# Tuning a minibinder against a Chloroflexota pterin diphosphokinase

A lysine on a loop near the end of the target's chain sits where both helices of a 75-residue minibinder can reach it, offering a positive tip on a long, greasy stem. The target is 2-amino-4-hydroxy-6-hydroxymethyldihydropteridine diphosphokinase from Chloroflexota, an enzyme of folate synthesis. Every structure and outcome here is a computed prediction, with no measured affinity behind it.

Target sequence: MSYVFIGLGSNLGNRKENLRLAISKIENTFRIIKKSFIYETKPFQVNDFQPNYFNQVIKVHSGSYNPYEFLDKLMLFEKELGRIRVRTNESRIIDLDLLMYGDEIIESKKLTIPHPRIHERAFVVFPLLDIDEKLVHPVTRVSFMDISLELGDSGIKKVITGSS

Starting binder: SRERRRRRLRELLRENRGIEEMIEEVEGDIREVENSPDPNSPASREILKALRKTLKALKEAFERTWREIKKVLRQ

Modelled complex:
Amino acid sequence: MSYVFIGLGSNLGNRKENLRLAISKIENTFRIIKKSFIYETKPFQVNDFQPNYFNQVIKVHSGSYNPYEFLDKLMLFEKELGRIRVRTNESRIIDLDLLMYGDEIIESKKLTIPHPRIHERAFVVFPLLDIDEKLVHPVTRVSFMDISLELGDSGIKKVITGSS
Amino acid sequence: SRERRRRRLRELLRENRGIEEMIEEVEGDIREVENSPDPNSPASREILKALRKTLKALKEAFERTWREIKKVLRQ
Repeated sequence: MSYVFIGLGSNLGNRKENLRLAISKIENTFRIIKKSFIYETKPFQVNDFQPNYFNQVIKVHSGSYNPYEFLDKLMLFEKELGRIRVRTNESRIIDLDLLMYGDEIIESKKLTIPHPRIHERAFVVFPLLDIDEKLVHPVTRVSFMDISLELGDSGIKKVITGSS
Repeated sequence: SRERRRRRLRELLRENRGIEEMIEEVEGDIREVENSPDPNSPASREILKALRKTLKALKEAFERTWREIKKVLRQ
């Protein structure tokens, strides 16, 4: 059994509610240990047509699911929660990302963990620090605290309303 | 220095998380009163008024510590 970190993102509709519904669905299968605060970030796109993302990370128990089974389950949840394309650069009701699975290091066609861009994304790093300030990257062994200082102020905003 | 920044960031993150935990507790207390048998009694209304005032102050403190975190990150 391992602790698993799941990234959640939404930039369409009621973004908080989408995150809440995703967490509720995940909780039907996996025991949630801790949830980060919600953060607001701009999408990667150069134009401003897409709404800002709300991002959150949760820590759960893996149960009996190995990393590939876990990934398959997340993909099923994503499908069941719906996904709406708005344009060629789609807005998302929900994205679920497998960020880390214990200390596992996997690099295969289907799955790369730790997620290859964790260290570049403030909307992942700050939620991880909410969950565990002592957490280190499994590959580099650099603390996420130090990674946050390297990232600096990325324009990330913390969302404080409706957290339960 | 980097060590000073790391130490300050850690302190601010702990403070900010502590304030959020207090916010969650107060929000829970509000919901408990709202779901009580007589939520519109004069006593319940006074309790809710006090809890909502506390919640506002906590949210303001949350915003202040978040601004301090951003200052550390900008150094």

That lysine is target Lys158, and its neighbors in the site include Phe37 and Ile160. The site also has a hydrophobic patch on the target's helices (Phe126, Leu129, Met145 and Leu149) and a scattering of acids (Asp130, Glu133, Asp146 and Asp153). All mutations are in the binder. Each mutant is built on, and compared with, the best design so far, called the template.

## The middle of helix 1 and the end of helix 2

E24R is predicted to be deleterious. Binder Glu24, in helix 1, has no steady contact with the target, yet with arginine in its place the complex can no longer be modelled with confidence. Since no direct interaction is given up, the contacts do not explain the result. The starting design remains the template.

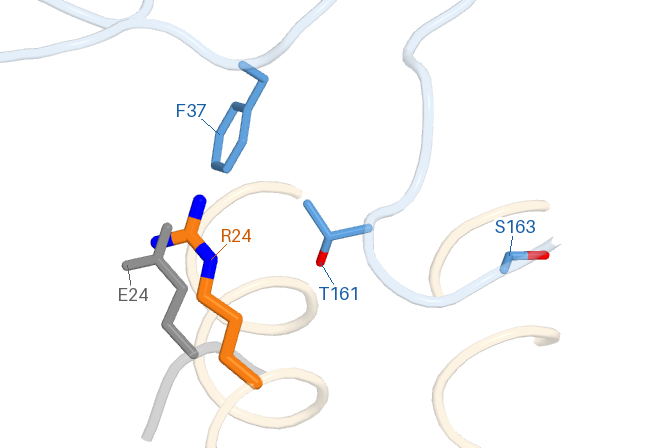
E24R near target Phe37, Thr161 and Ser163, with the old side chain in gray, the new one in orange and target residues in blue. These views use one predicted model apiece and draw its polar contacts as dashes; only those that persist from model to model count as bonds in the text.

L13F ranks lower than the template. Binder Leu13 rests against target Leu129 and Met145 in the hydrophobic patch, whereas the phenylalanine mutant finds no reliable binding pose. Phenylalanine is also hydrophobic, but its ring is larger and more rigid, and it may not fit the space between helix 1 and the target.

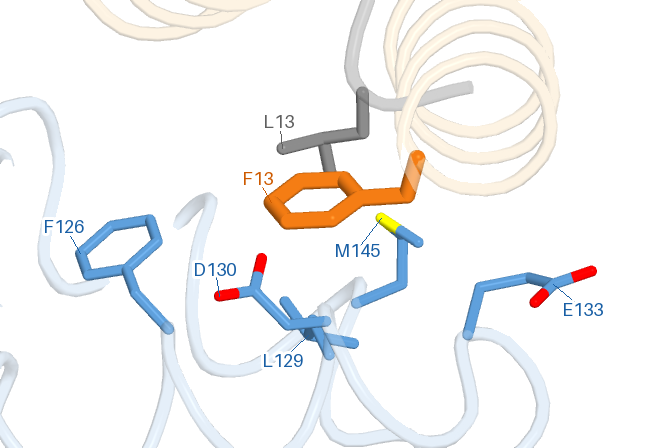
L13F among target Phe126, Leu129, Asp130, Glu133 and Met145.

R17E is predicted to diminish binding. One turn further along helix 1, Arg17 lies against target Phe37; with glutamate, the binder's placement becomes uncertain. Target Asp130 and Glu133 are nearby, so a plausible reason is that the mutation brings a negative charge to a surface that is already acidic.

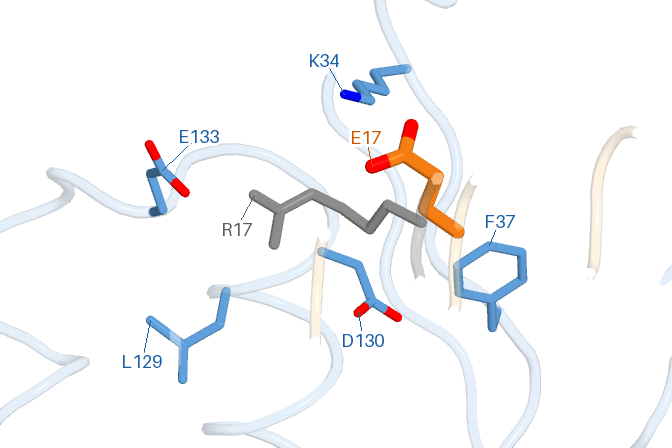
R17E beside target Lys34, Phe37, Leu129, Asp130 and Glu133.

The mutant L73S ranks lower. Near the end of helix 2, Leu73 nestles against target Phe126, Gly152 and Asp153, and the serine version yields no dependable model of the complex. Serine is short and polar, so it probably cannot cover the phenylalanine ring and the exposed backbone at the glycine as leucine does.

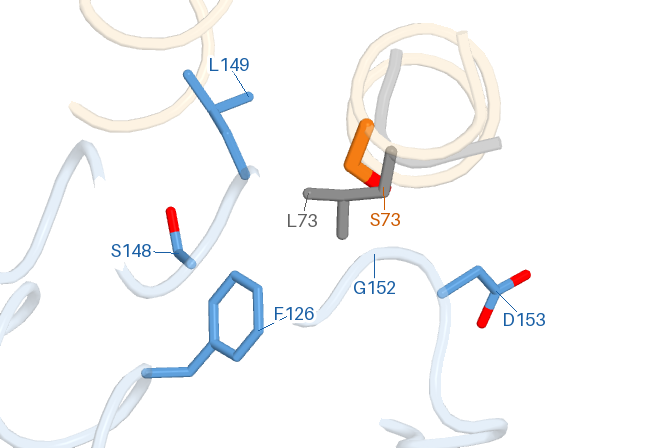
L73S, laid onto the template's pose, with target Phe126, Ser148, Leu149, Gly152 and Asp153.

L13I is predicted to be deleterious. In place of leucine's contacts with target Leu129 and Met145, there is again no well-defined pose. Isoleucine is the same size as leucine, but it branches next to the backbone and is somewhat less suited to a helix. Taken with L13F, this suggests that position 13 depends on shape as well as hydrophobicity. None of these mutations is kept.

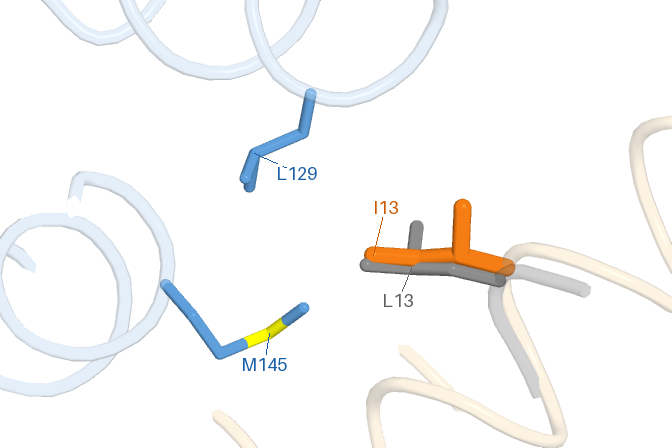
L13I facing target Leu129 and Met145.

## The Asp146 edge and the Lys158 loop

R2Y is predicted to boost binding. At the start of helix 1, Arg2 makes no lasting contact, whereas tyrosine hydrogen-bonds to target Asp146 and leans against both that residue and Leu149. Tyrosine seems well matched to a spot where an acid adjoins a hydrophobic side chain, since it has a hydroxyl for one and a ring for the other.

Other binder residues gain contacts too. Arg6 adds a hydrogen bond to target Ser143 and settles against Asp146, while the distant Glu24 now touches target Thr161. This mutant becomes the template.

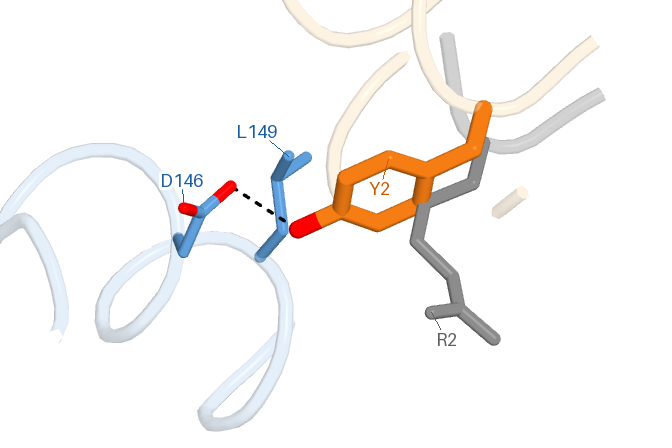
R2Y next to target Asp146 and Leu149.

With F62L, the design ranks lower. Phe62, in helix 2, spans target Lys158 and Ile160, but leucine reaches only Ile160. Across on helix 1, Arg17 loses its contact with target Phe37 and Glu24 leaves Thr161. The broad ring probably covers the lysine's hydrocarbon stem in a way that leucine cannot, and it may help seat the neighboring helix. Phe62 stays.

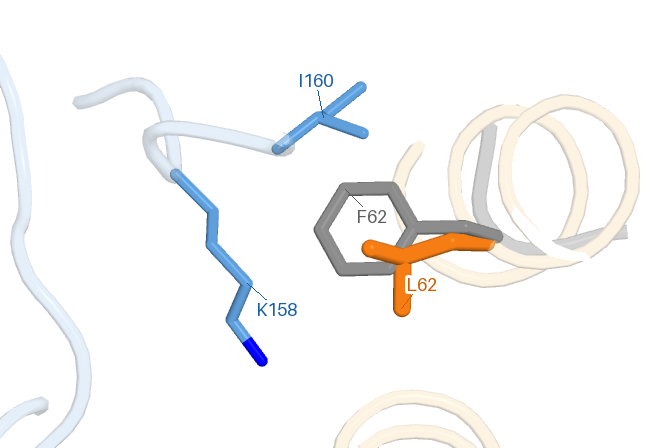
F62L against target Lys158 and Ile160.

R17N is predicted to be strongly beneficial. In this template, Arg17 touches target Phe37 and forms a salt bridge with Glu133. Asparagine gives up the salt bridge, keeps the Phe37 contact and hydrogen-bonds to both target Asp130 and Lys158.

An amide can donate a hydrogen bond to an acid and accept one from a lysine, which likely suits it to a position between opposite charges. Arginine complements only the acids, and the glutamate tried earlier would be repelled by them. R17N joins R2Y in the template.

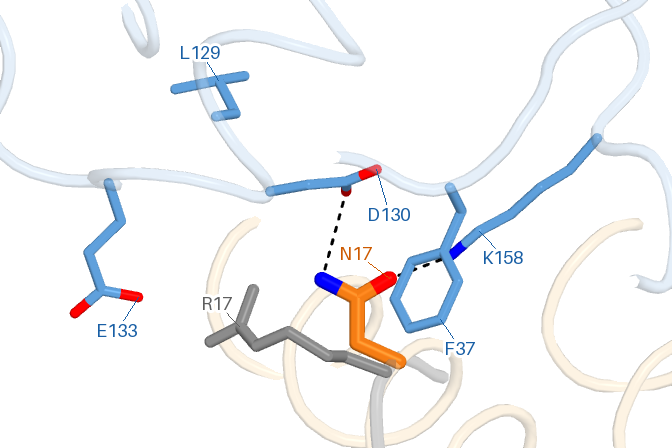
R17N among target Phe37, Leu129, Asp130, Glu133 and Lys158.

## Side chains facing the target's charges

R10K is predicted to be neutral. Arg10, in helix 1, lies along target Glu133 and Met145, and lysine does the same. Both have a long aliphatic stem and a positive tip, so arginine's particular head group seems to add little here. The template keeps Arg10.

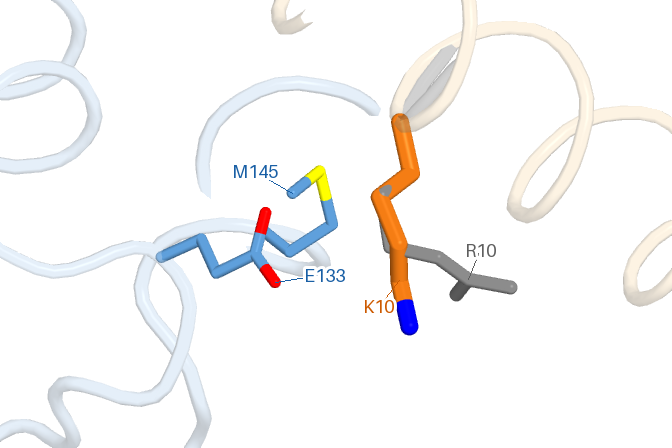
R10K alongside target Glu133 and Met145.

The double mutant N17E and F62H ranks far lower. In the template, Asn17 touches target Phe37 and links Asp130 with Lys158, while Phe62 covers Lys158 and Ile160. With both replaced, no trustworthy pose emerges. Glutamate cannot ordinarily donate a hydrogen bond to Asp130 and would repel it, and histidine is smaller and more polar than phenylalanine. Either could be responsible, and this mutant cannot separate their effects.

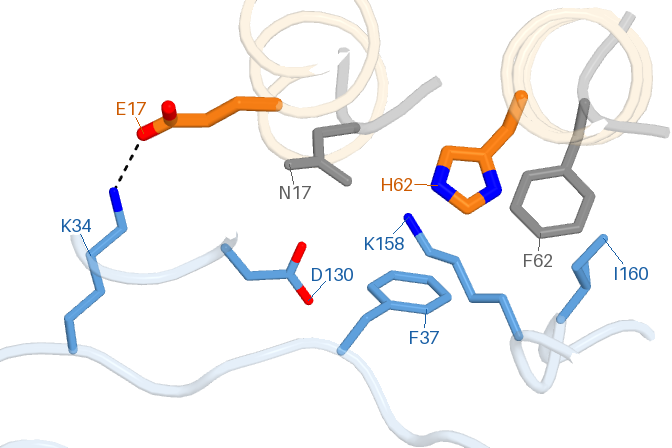
N17E and F62H with target Lys34, Phe37, Asp130, Lys158 and Ile160.

N16E is predicted to diminish binding sharply. Asn16, in helix 1, hydrogen-bonds to target Lys158. Glutamate turns this into a salt bridge and touches target Phe37, but it also comes close to the like charge of target Asp130.

The interface shifts around it. Binder Leu13 trades target Met145 for Leu129, and Phe62 picks up Phe37, while Arg5 loses Leu149 and Asn17 loses Phe37. The new salt bridge apparently does not pay for the repulsion and the disturbed packing.

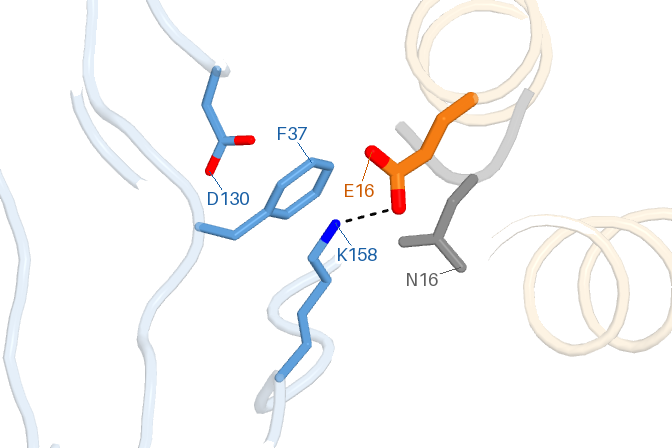
N16E near target Phe37, Asp130 and Lys158.

Together, R6Q and E24K are predicted to be strongly deleterious. Arg6 is well connected in the template, with a salt bridge to target Asp146, a hydrogen bond to Ser143 and packing that takes in Met145 and Leu149. Glu24 by now touches and hydrogen-bonds to target Thr161. The double mutant cannot be placed reliably on the target.

Glutamine lacks the charge for the salt bridge, and lysine cannot accept a hydrogen bond as glutamate can. Both losses are plausible causes, and neither mutation is tested alone.

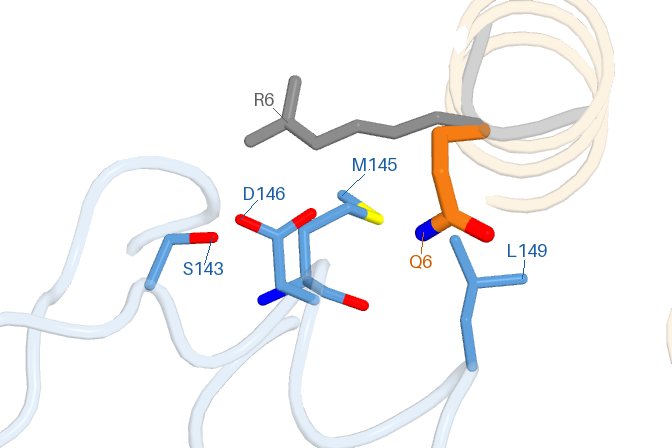
R6Q, laid onto the template's pose, with target Ser143, Met145, Asp146 and Leu149.

N16D ranks far below the template. Aspartate replaces asparagine's hydrogen bond to target Lys158 with a salt bridge and close packing, but binder Glu20 loses its own salt bridge to that lysine. The two acids may be competing for one partner.

Glutamate and aspartate thus both pair with Lys158 from position 16, and both fare much worse than the neutral amide. A negative charge seems costly in this crowded polar spot, even when it has a positive neighbor. Asn16 is retained.

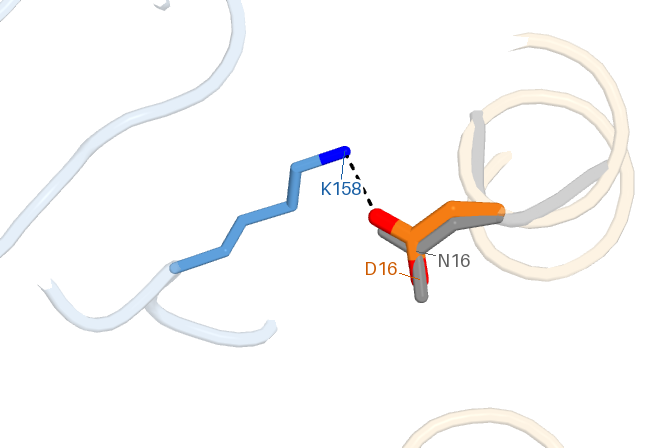
N16D beside target Lys158.

F62L, now on the template that carries Asn17, is predicted to diminish binding greatly. Leucine again keeps target Ile160 and loses Lys158, this time also touching Phe37. On helix 1, Arg5 comes away from target Leu149, Asn17 leaves Phe37, and Leu13 swaps Met145 for Leu129. Binder Arg14 also ends up near the like charge of target Lys134. Seeing the Lys158 contact vanish in both backgrounds supports the idea that the aromatic ring helps hold the binder in position. The template is unchanged.

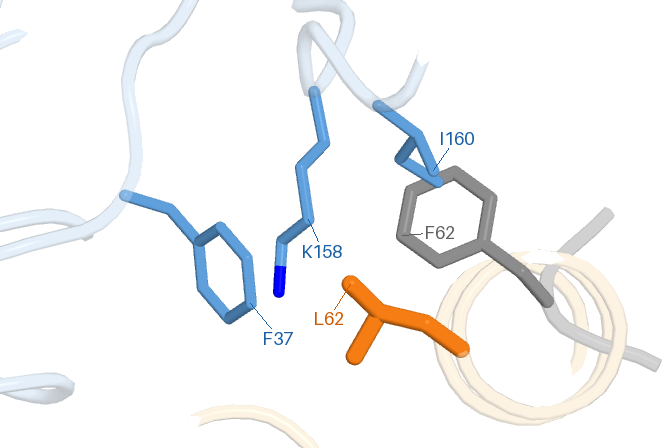
F62L with target Phe37, Lys158 and Ile160.

## The rim near Phe37, Thr161 and Asp153

The pair E20L and E27D is predicted to be beneficial. Glu20, in helix 1, touches target Phe37, forms a salt bridge with Lys158 and hydrogen-bonds to the backbone of Thr161. Leucine gives up those polar bonds and fits against Phe37, Lys158 and Ile160. Further along the helix, Glu27 only grazes target Thr161 and Gly162, whereas the shorter aspartate rests against Thr161, which binder Glu24 no longer touches.

Covering the hydrophobic surface around the lysine's stem may be worth more than the lost salt bridge. The mutations arrive together, however, so neither can be given the credit. Both enter the template.

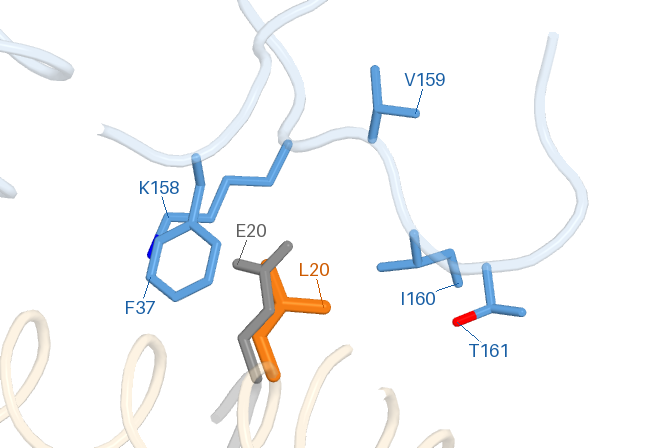
E20L among target Phe37, Lys158, Val159, Ile160 and Thr161.

Combining E21R with K70L is predicted to be neutral. Binder position 21 touches target Phe37 as either glutamate or arginine, which suggests that the stem matters more than the charge. In helix 2, Lys70 lies against target Asp153, which leucine scarcely reaches.

Contacts at the rim also rearrange. Binder Glu24 hydrogen-bonds to target Thr161, and Asp27 moves off Thr161 to touch Gly162 and hydrogen-bond to the backbone of Ser163. These changes bring no net gain, and the pair is not adopted.

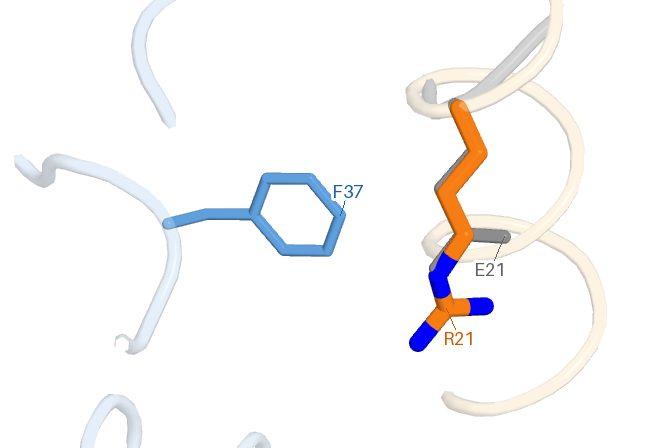
E21R next to target Phe37.

On its own, K70L ranks level with the template. Lysine's contact with target Asp153 again dwindles to a light brush with leucine, so it appears to contribute little. Binder Arg74 already forms a salt bridge with that aspartate, which may explain why the lysine can be spared. The template keeps Lys70.

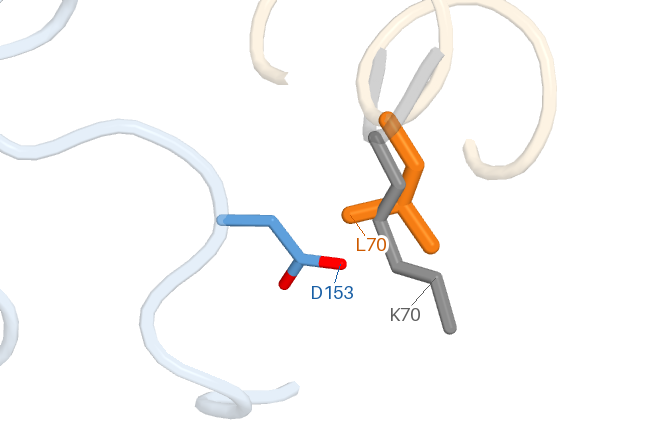
K70L near target Asp153.

## The interface as a whole

The best design carries R2Y, R17N, E20L and E27D. It ranks far higher than the starting binder, and its interface is predicted with confidence.

Final binder: SYERRRRRLRELLRENNGILEMIEEVDGDIREVENSPDPNSPASREILKALRKTLKALKEAFERTWREIKKVLRQ

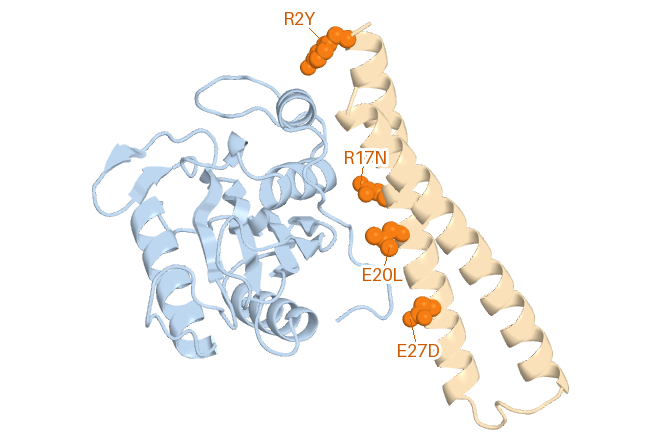
The final complex, with the target in pale blue, the binder in pale orange and the side chains that differ from the start as orange spheres.

Around target Lys158, the predictions favor neutral amides at the charged tip and hydrophobic cover along the stem. Binder Asn16 and Asn17 supply the hydrogen bonds, with Asn17 also reaching target Asp130. Phe62 and the untested Trp66 supply aromatic bulk. Leu20 fills in against target Phe37 and Ile160, though it is favored only as tested, together with Asp27 at target Thr161.

On the hydrophobic patch of target Phe126, Met145 and Leu149, the predictions favor leucine at binder positions 13 and 73, with the untested Leu9 alongside. At the Asp146 edge they favor tyrosine at position 2. Binder Arg6, Arg14 and Arg74 pair with target Asp146, Glu133 and Asp153, respectively, although their individual worth is not established. Positions 10, 21 and 70 look tolerant of the substitutions tried.

The changes to avoid, by these predictions, are acids at positions 16 and 17, phenylalanine or isoleucine at 13, leucine at 62, serine at 73 and, for unclear reasons, arginine at 24. Near Lys158, the modelled interface favors well-fitted hydrophobic side chains and uncharged hydrogen-bonding groups over an added salt bridge.